# Fitting a minibinder to a helix and strand on a Bet v I family protein

This site mixes greasy and polar chemistry in a small space. A helix carrying small hydrophobic side chains among charged ones runs beside a strand, so a binder has to cover nonpolar surface while accommodating charges and backbone hydrogen-bonding groups. The target is a Bet v I/Major latex protein domain-containing protein from Selaginella moellendorffii, and the binder is a 75-residue helical miniprotein. All structures and binding effects described here are computed predictions, not measurements.

Target sequence: MGAPSPISREIQVALPPSKLWEALKDPQMLVKASNQAVVSIENVDGDAATVGNTRMVKFNTDLVPYPFIKEELTMIDESTHTIGVSVIEGGLVGTQVSSLKWKLTLKPEGEGSLLLWSLDYEPKVPGTEEVDKFADGFVASIKQVEAYVLSL

Starting binder: MSYYELLIILYKLEQKYSRKELAELFKEARPDVFAKAEELAKRKGKSPEFYYAAAFAGTPEEMEEVLEKVLKKLR

A model of the two together, with the target as the first chain:
């Protein structure tokens, strides 16, 4: 199986970097913002916002095609507004990919932010369709966070 | 159309058009829905195009109509 190129997305967000950063660090943000797509986020090991922290994210399977992911925080850097995550179980892992990691960095853009997101994965099947859908799901979740925070 | 699908369409438009351009089209399509962005912008001391995404706080039906009108104009 050929190695994939990284998949990336650049997402404009109408929140300044400091405000978006604090929202993204809130461990319950996706539960609050997701319009019921994320049912719960439970800490499994380690402390929130600390490298090595693992969390179980459970989904509403009427809206999301898999019941959960387990993710590990692999990077958090306040000075660069960078978060790295490894999906260690669930979702596409085990069926579509043998590994899946993503990273985001926030940059100022006008009065808001540009979120630079990239994903590295090891495919188990040919094609990128399911991984592109995962990336689009991340984009949708960021737009939900944006809408939620702006509504407050 | 689901709320997720609407957000993905908005994202794709933002890859091709500025928020200012999209906000102008948004306002033309449904000025009453865009008024939410205008109200937020006034309250925060910002331009309406900065906050036009908050208009997605409208109903999915309203937002679908807006996006259909915008897509027709961009063809």
């Amino acid at each position: 199986m050929g190695a994939p190129s990284p998949i990336s997305r650049e997402i404009q967000v109408a929140l300044p970097p400091s405000k978006l950063w604090e929202a993204l660090k809130d461990p319950q943000m996706l539960v609050k913002a997701s319009n019921q797509a994320v049912v719960s986020i439970e800490n499994v090991d380690g402390d929130a916002a600390t490298v090595g922290n693992t969390r179980m994210v459970k989904f509403n399977t009427d809206l999301v095609p898999y019941p959960f992911i387990k993710e590990e925080l692999t990077m958090i850097d306040e000075s660069t507004h960078t978060i790295g995550v490894s999906v260690i179980e669930g979702g596409l892992v085990g069926t579509q990919v043998s590994s899946l990691k993503w990273k985001l960095t926030l940059k100022p853009e006008g009065e808001g932010s540009l979120l630079l997101w990239s994903l590295d994965y090891e495919p188990k099947v040919p094609g990128t369709e399911e991984v592109d859908k995962f990336a689009d799901g991340f984009v949708a979740s960021i737009k939900q966070v944006e809408a939620y925070v702006l509504s407050l | 159309m689901s709320y997720y699908e609407l957000l993905i369409i908005l994202y794709k438009l933002e890859q091709k058009y500025s928020r200012k351009e999209l906000a102008e089209l948004f306002k033309e399509a449904r000025p009453d829905v865009f008024a939410k962005a205008e109200e937020l912008a006034k309250r925060k001391g910002k331009s309406p195009e900065f906050y036009y995404a908050a208009a997605f706080a409208g109903t999915p039906e309203e937002m679908e109509e807006v996006l259909e009108k915008v897509l027709k104009k961009l063809r």

The binder's first helix lays Tyr4, Leu7 and Ile8 against the target helix, around Ala140. Binder Tyr11 reaches from that helix to the strand, while Glu14, Gln15 and Arg19 hydrogen-bond to the strand's backbone. Further along, binder Leu40, Tyr51 and Ala54 gather around target Leu150. Each design makes replacements in the working design, the best binder so far, and is compared with it.

## 1. Positions 3, 10 and 53

Changing tyrosine 3 to aspartate, leucine 10 to histidine and alanine 53 to methionine is predicted to be harmless, with no clear gain. Tyr3 only grazes the target, whereas Asp3 hydrogen-bonds to target Asn35. His10 rests against target Lys143, and position 53 makes no lasting contact either way. The salt bridge from binder Lys46 to target Glu111 disappears, perhaps offsetting the gains. The starting binder remains the working design.

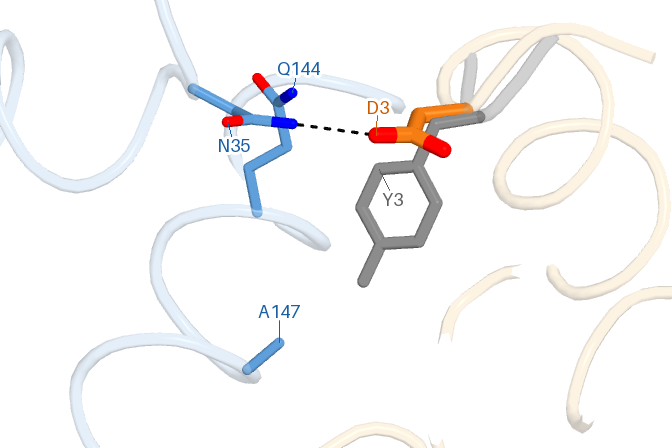
Tyrosine 3 to aspartate near Asn35, Gln144 and Ala147, with the old side chain gray, the new one orange and target residues blue. Only one of the repeated predictions is pictured each time, with dashes for its possible hydrogen bonds; the description keeps to bonds found in a majority of the models.

## 2. Positions 7 and 40

With leucine 7 to arginine and leucine 40 to aspartate, the design scores below the working design. Arg7 keeps leucine's contacts and adds target Ala140, but brings a positive charge beside target Lys143. Asp40 gives up the packing on target Leu150, and binder Lys46 loses hold of target Glu111. Either new charge could be responsible, and neither is kept.

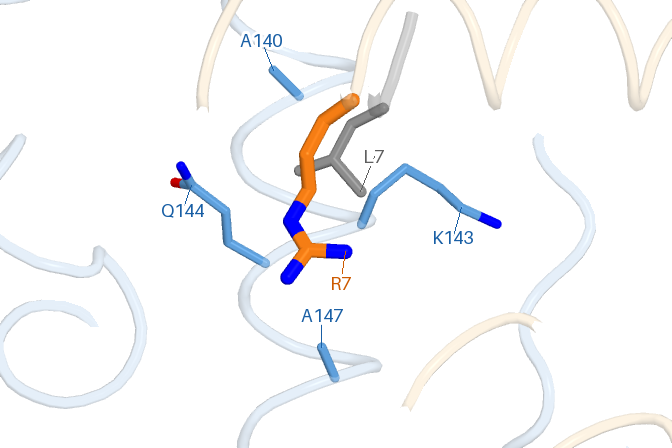
Leucine 7 to arginine beside target Ala140, Lys143, Gln144 and Ala147.

## 3. Positions 11 and 14

Replacing tyrosine 11 with arginine and glutamate 14 with tyrosine is expected to hurt badly. No reliable binding arrangement emerges, so only the old contacts can guide an explanation. Tyr11 covers target Arg9, Ile11 and Val139, while Glu14 hydrogen-bonds to target Gln12 and pairs with target Lys143. The replacements remove an aromatic cover and a complementary charge together.

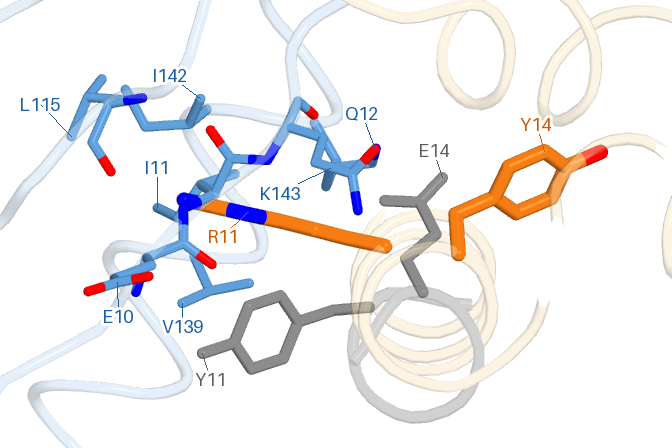
Tyrosine 11 to arginine and glutamate 14 to tyrosine, overlaid on the earlier pose near target Ile11, Gln12, Val139 and Lys143.

## 4. Positions 3, 7 and 11

The combination of tyrosine 3 to alanine, leucine 7 to valine and tyrosine 11 to arginine ranks far lower. Its placement on the target is uncertain. Valine offers less reach toward target Lys143 and Gln144, but Arg11 is the feature shared with design 3. A cation plausibly fits poorly between target Arg9 and the nonpolar Ile11 and Val139.

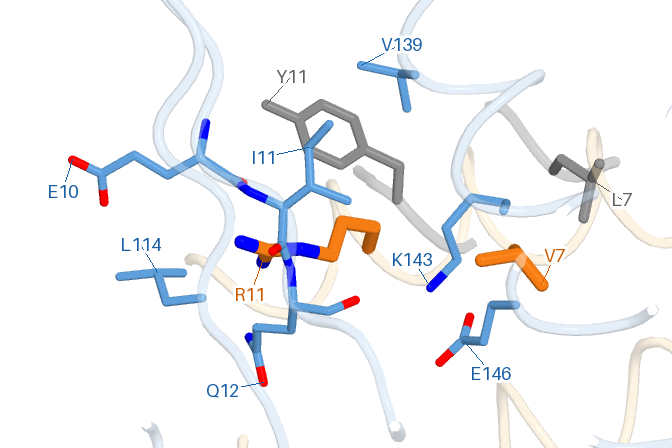
Tyrosine 11 to arginine and leucine 7 to valine, overlaid on the earlier pose near target Ile11, Val139 and Lys143.

## 5. Positions 11, 46 and 50

Here tyrosine 11 to alanine, lysine 46 to arginine and phenylalanine 50 to tryptophan are together predicted to be harmful. Ala11 still touches target Val139 but cannot reach Arg9 or Ile11. Arg46 trades the salt bridge with target Glu111 for a hydrogen bond to the backbone of Ala14. Trp50 packs against target Val13 and Ala14, improving on phenylalanine's glancing contact, but apparently too little to cover the losses.

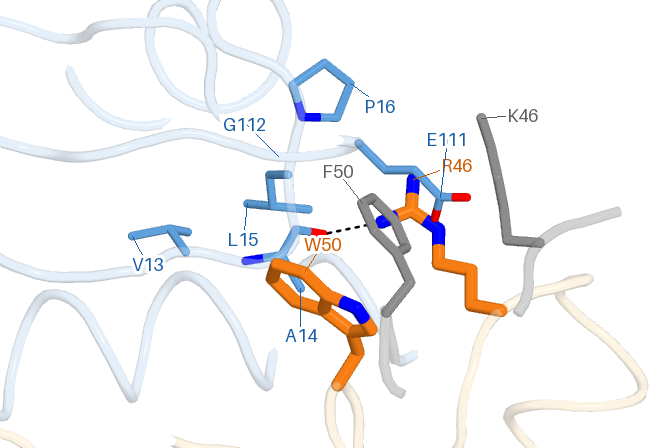
Phenylalanine 50 to tryptophan and lysine 46 to arginine near target Val13, Ala14 and Glu111.

## 6. Positions 11 and 40

A design carrying tyrosine 11 to lysine and leucine 40 to methionine scores far below the working design. It has no dependable modelled pose. Methionine preserves the hydrophobic character next to target Leu150, so suspicion falls mainly on Lys11, which again swaps the ring for a positive charge near target Arg9.

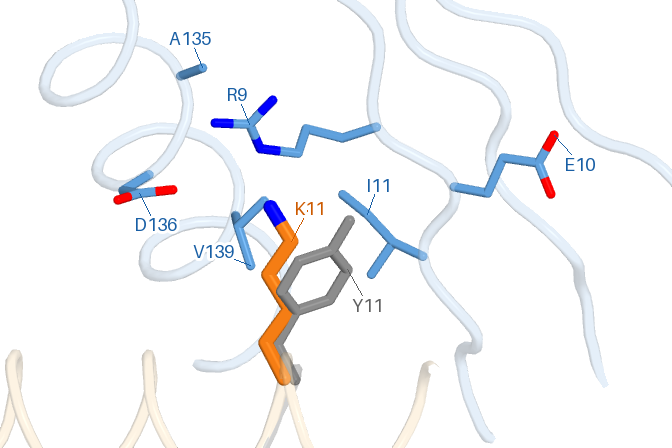
Tyrosine 11 to lysine, overlaid on the earlier pose near target Arg9, Ile11 and Val139.

## 7. Positions 4 and 7

Taking tyrosine 4 to phenylalanine and leucine 7 to proline leaves the ranking about level. Phe4 stays on target Ala140 and exchanges Ala37 for Gly137. Pro7 retains target Lys143 and Gln144 and adds Ala140. Proline usually disrupts helices, but may be tolerated this near the start of one. The working design is unchanged.

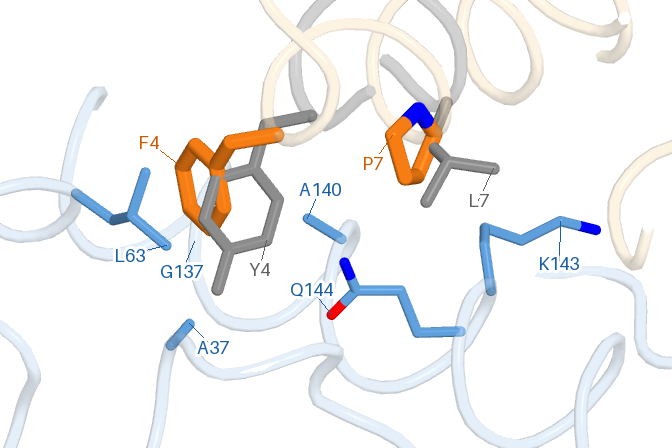
Tyrosine 4 to phenylalanine and leucine 7 to proline near target Ala37, Gly137, Ala140, Lys143 and Gln144.

## 8. Positions 4 and 14

Tyrosine 4 to tryptophan, paired with glutamate 14 to isoleucine, is predicted to be very harmful. The binder finds no convincing position. Tryptophan may crowd target Ala37 and Ala140, while isoleucine cannot reproduce glutamate's salt bridge to target Lys143. Their separate costs are unknown.

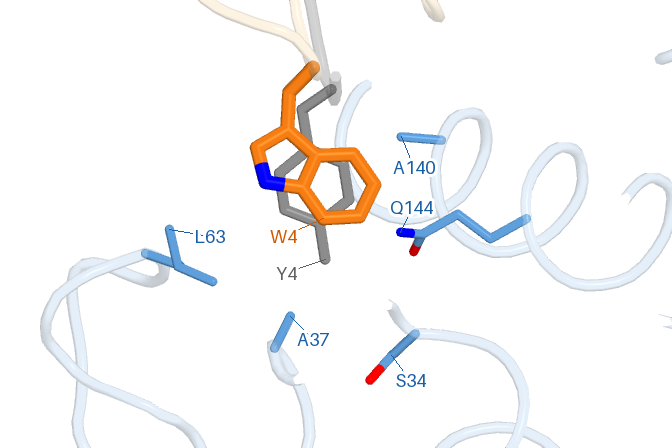
Tyrosine 4 to tryptophan, overlaid on the earlier pose near target Ala37, Leu63 and Ala140.

## 9. Positions 4 and 8

The design with tyrosine 4 to alanine and isoleucine 8 to arginine ranks lower. Both original side chains pack on target Ala140, so the pair probably strips much of its cover. Arg8 could in principle pair with target Asp136, but the modelled complex is too uncertain to support that.

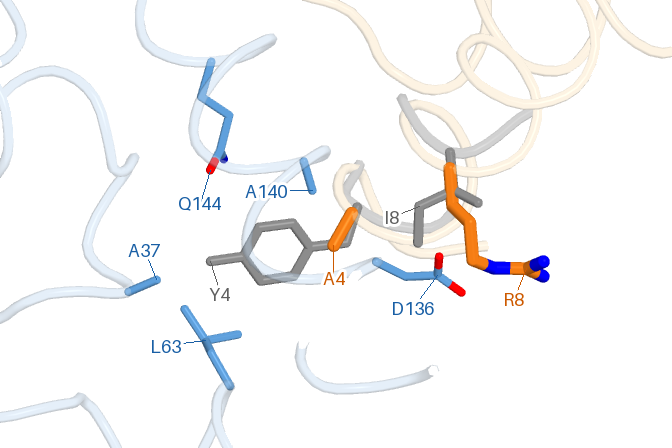
Tyrosine 4 to alanine and isoleucine 8 to arginine near target Ala37, Asp136 and Ala140.

## 10. Positions 4, 14 and 46

Together, tyrosine 4 to leucine, glutamate 14 to tryptophan and lysine 46 to histidine are expected to hurt greatly. No trustworthy pose is available. The replacements remove the binder charges that pair with target Lys143 and Glu111, and loss of Glu14 is a thread shared with designs 3 and 8.

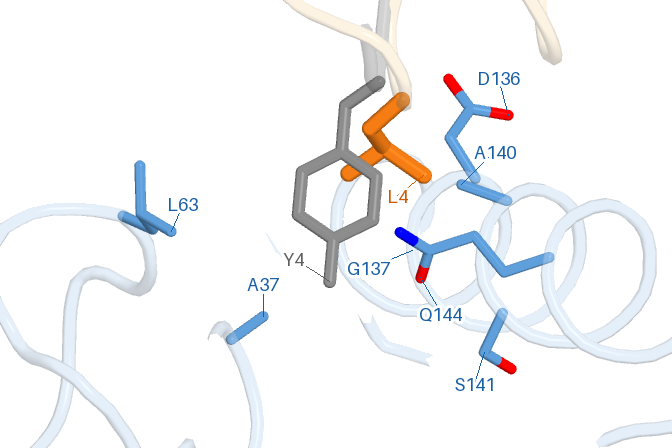
Tyrosine 4 to leucine, overlaid on the earlier pose near target Ala37, Gly137 and Ala140.

## 11. Positions 4 and 50

With tyrosine 4 to arginine and phenylalanine 50 to leucine, the binder scores above the working design. Arg4 preserves the packing on target Ala37 and Ala140 and adds hydrogen bonds to Ser141, Gln144 and the backbone of Gly137. Its long stem and polar tip seem suited to this mixed surface. Leu50 settles against target Ala14 and Glu111, which phenylalanine only brushes, and binder Lys44 gains a hydrogen bond to the backbone of target Leu152. Both replacements enter the working design, their individual contributions unresolved.

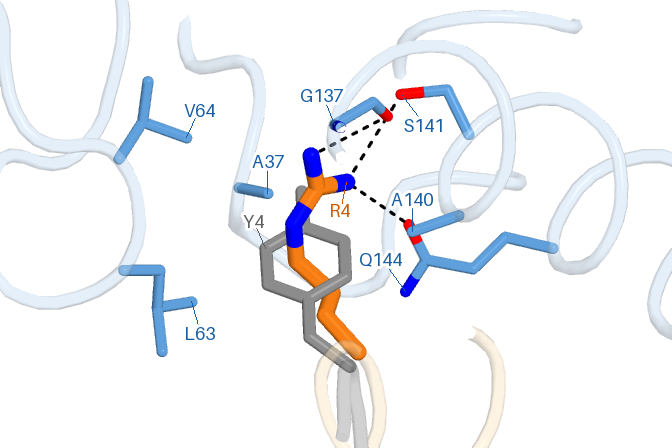
Tyrosine 4 to arginine near target Ala37, Gly137, Ala140, Ser141 and Gln144.

## 12. Positions 11 and 50

Changing tyrosine 11 to leucine and leucine 50 back to phenylalanine ranks far lower. The pose becomes unreliable. In the working design, Tyr11 adds a hydrogen bond to the backbone of target Glu10 to its packing. Since the starting binder accommodates Phe50, Leu11 is the likelier cause, suggesting that hydrophobicity alone is insufficient there.

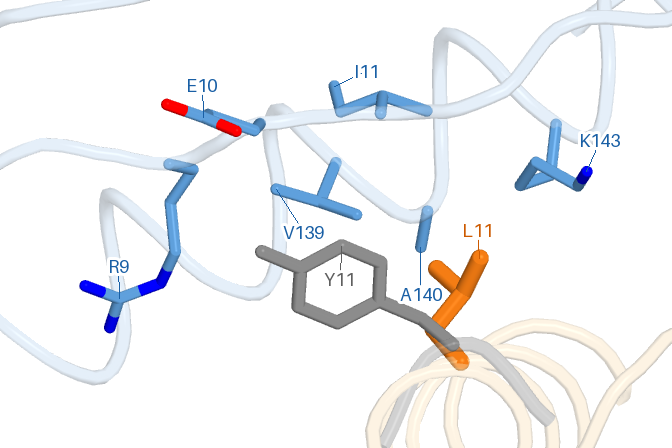
Tyrosine 11 to leucine beside target Arg9, Glu10, Ile11 and Val139.

## 13. Positions 7, 10 and 75

The set of leucine 7 to phenylalanine, leucine 10 to glutamine and arginine 75 to glutamine is expected to help. Phe7 extends leucine's footprint on target Lys143 and Gln144 to Ala140 and Ala147, small residues that leave room for a ring. Gln10 keeps the contact with target Lys143, and position 75 stays out of the interface. Binder Arg4 and Tyr11 lose their hydrogen bonds to target Ser141 and Glu10, respectively. Broader packing by Phe7 is a plausible explanation for the gain, though it is not isolated. All three replacements are carried forward.

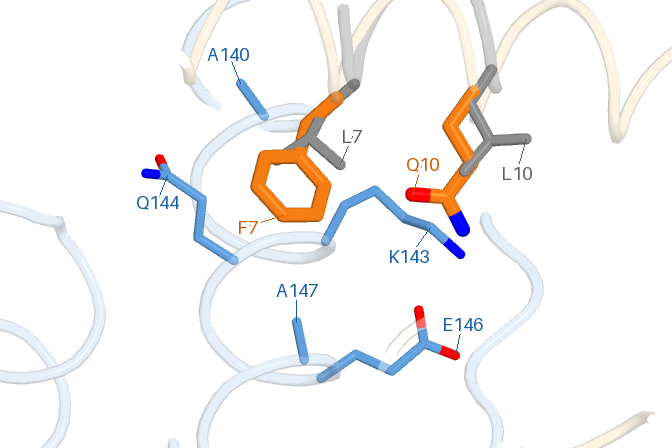
Leucine 7 to phenylalanine and leucine 10 to glutamine near target Ala140, Lys143, Gln144 and Ala147.

## 14. Positions 19 and 50

Arginine 19 to glutamate with leucine 50 to tyrosine scores far below the working design. No credible pose results. Arg19 makes only light contact at this stage, but it lies near target Glu146, which could repel a glutamate. Tyrosine may also fit less easily than leucine between target Ala14 and Glu111.

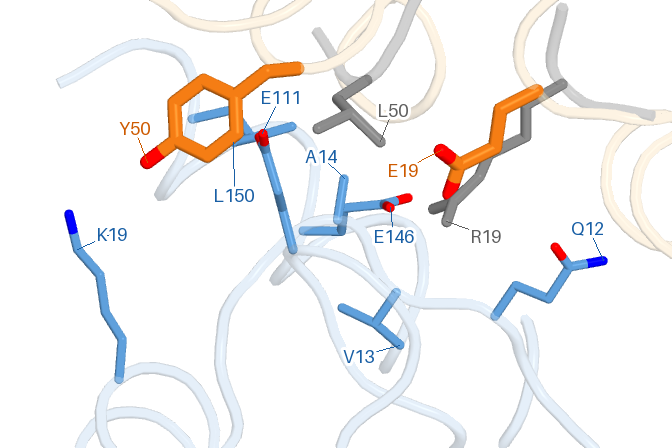
Leucine 50 to tyrosine and arginine 19 to glutamate, overlaid on the earlier pose near target Ala14, Glu111 and Glu146.

## 15. Positions 55 and 59

Converting alanine 55 to proline and threonine 59 to aspartate is predicted to be helpful. Neither position holds a contact with the target, before or after. Elsewhere, binder Tyr11 regains its hydrogen bond to target Glu10 as Gln15 loses its own, and binder Tyr3 and Arg4 pack on target Gln144 and Gly137, respectively. The contacts do not clearly explain the gain, which may arise through the binder's fold. Both replacements join the working design.

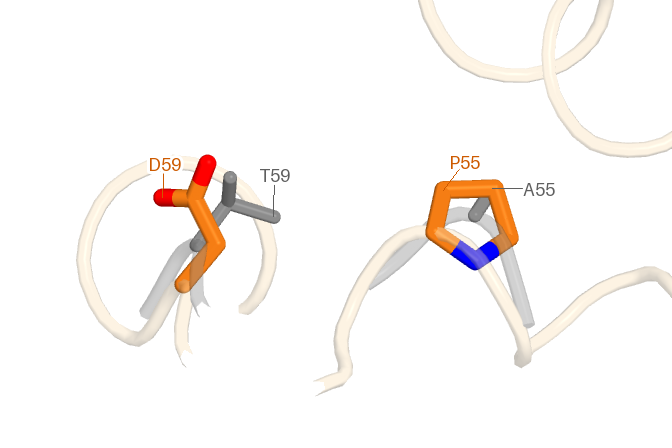
Alanine 55 to proline and threonine 59 to aspartate, with no target residue near enough to draw.

## 16. Positions 11 and 51

The pairing of tyrosine 11 to phenylalanine and tyrosine 51 to valine ranks lower. Phe11 keeps the ring's packing but lacks the hydroxyl, and the hydrogen bond to target Glu10 disappears. Val51 still touches target Leu150, though with a smaller side chain. Binder Leu40 also loses contact with target Ser151, and the Lys46 salt bridge breaks, so the cost cannot be assigned to the hydroxyl alone.

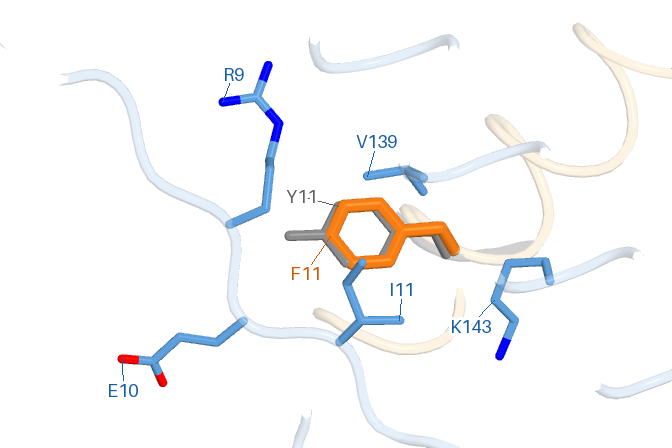
Tyrosine 11 to phenylalanine beside target Arg9, Glu10, Ile11 and Val139.

## 17. Positions 4, 14 and 40

Introducing arginine 4 to aspartate, glutamate 14 to arginine and leucine 40 to tyrosine is expected to hurt severely. The binder's placement is again unresolved. Aspartate cannot donate arginine's hydrogen bond to the backbone of target Gly137, and Tyr40 adds bulk beside target Ser151. Arg14 might suit target Glu146, but it would face Lys143 with a like charge.

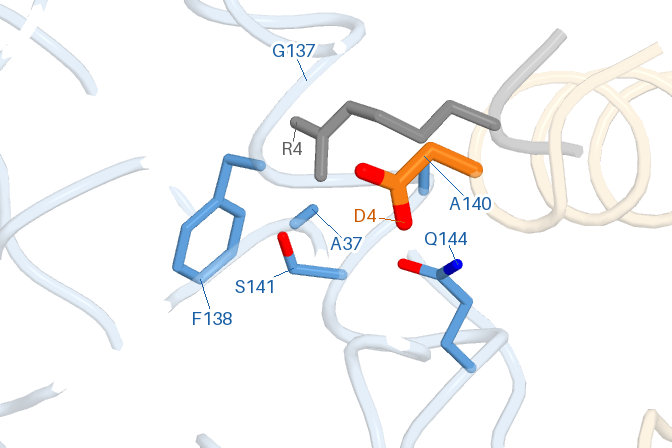
Arginine 4 to aspartate, overlaid on the earlier pose near target Gly137, Ala140 and Ser141.

## What the target asks of a binder

The best overall is design 15, which ranks far higher than the start and has a confidently predicted interface. It carries Arg4, Phe7, Gln10, Leu50, Pro55, Asp59 and Gln75.

Final binder: MSYRELFIIQYKLEQKYSRKELAELFKEARPDVFAKAEELAKRKGKSPELYYAAPFAGDPEEMEEVLEKVLKKLQ

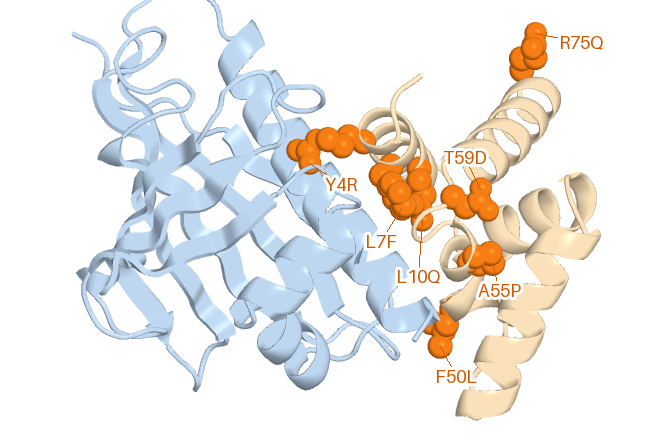
The whole final complex, with the target pale blue, the binder pale orange and side chains that differ from the start as orange spheres.

The predictions most consistently favor binder Tyr11 and Glu14. Tyrosine spans target Arg9, Ile11 and Val139 and can hydrogen-bond to the strand, while glutamate links target Gln12 and Lys143. Every design replacing either ranks lower, although always alongside other replacements.

On the target helix, the predictions favor a long hydrogen-bond donor at binder position 4, an aromatic ring at 7 and a hydrophobic side chain such as isoleucine at 8. At the far end, the best design uses Leu50 against target Ala14, Leu40 against Ser151, and Tyr51 and Ala54 against Leu150. Binder Arg19 and Lys46 supply positive partners for target Glu146 and Glu111.

The predictions argue against a cation or a small or aliphatic side chain at position 11, and against giving up the negative charge at 14. More tentatively, they disfavor acids at 4, 19 and 40 and a bulky ring at 50.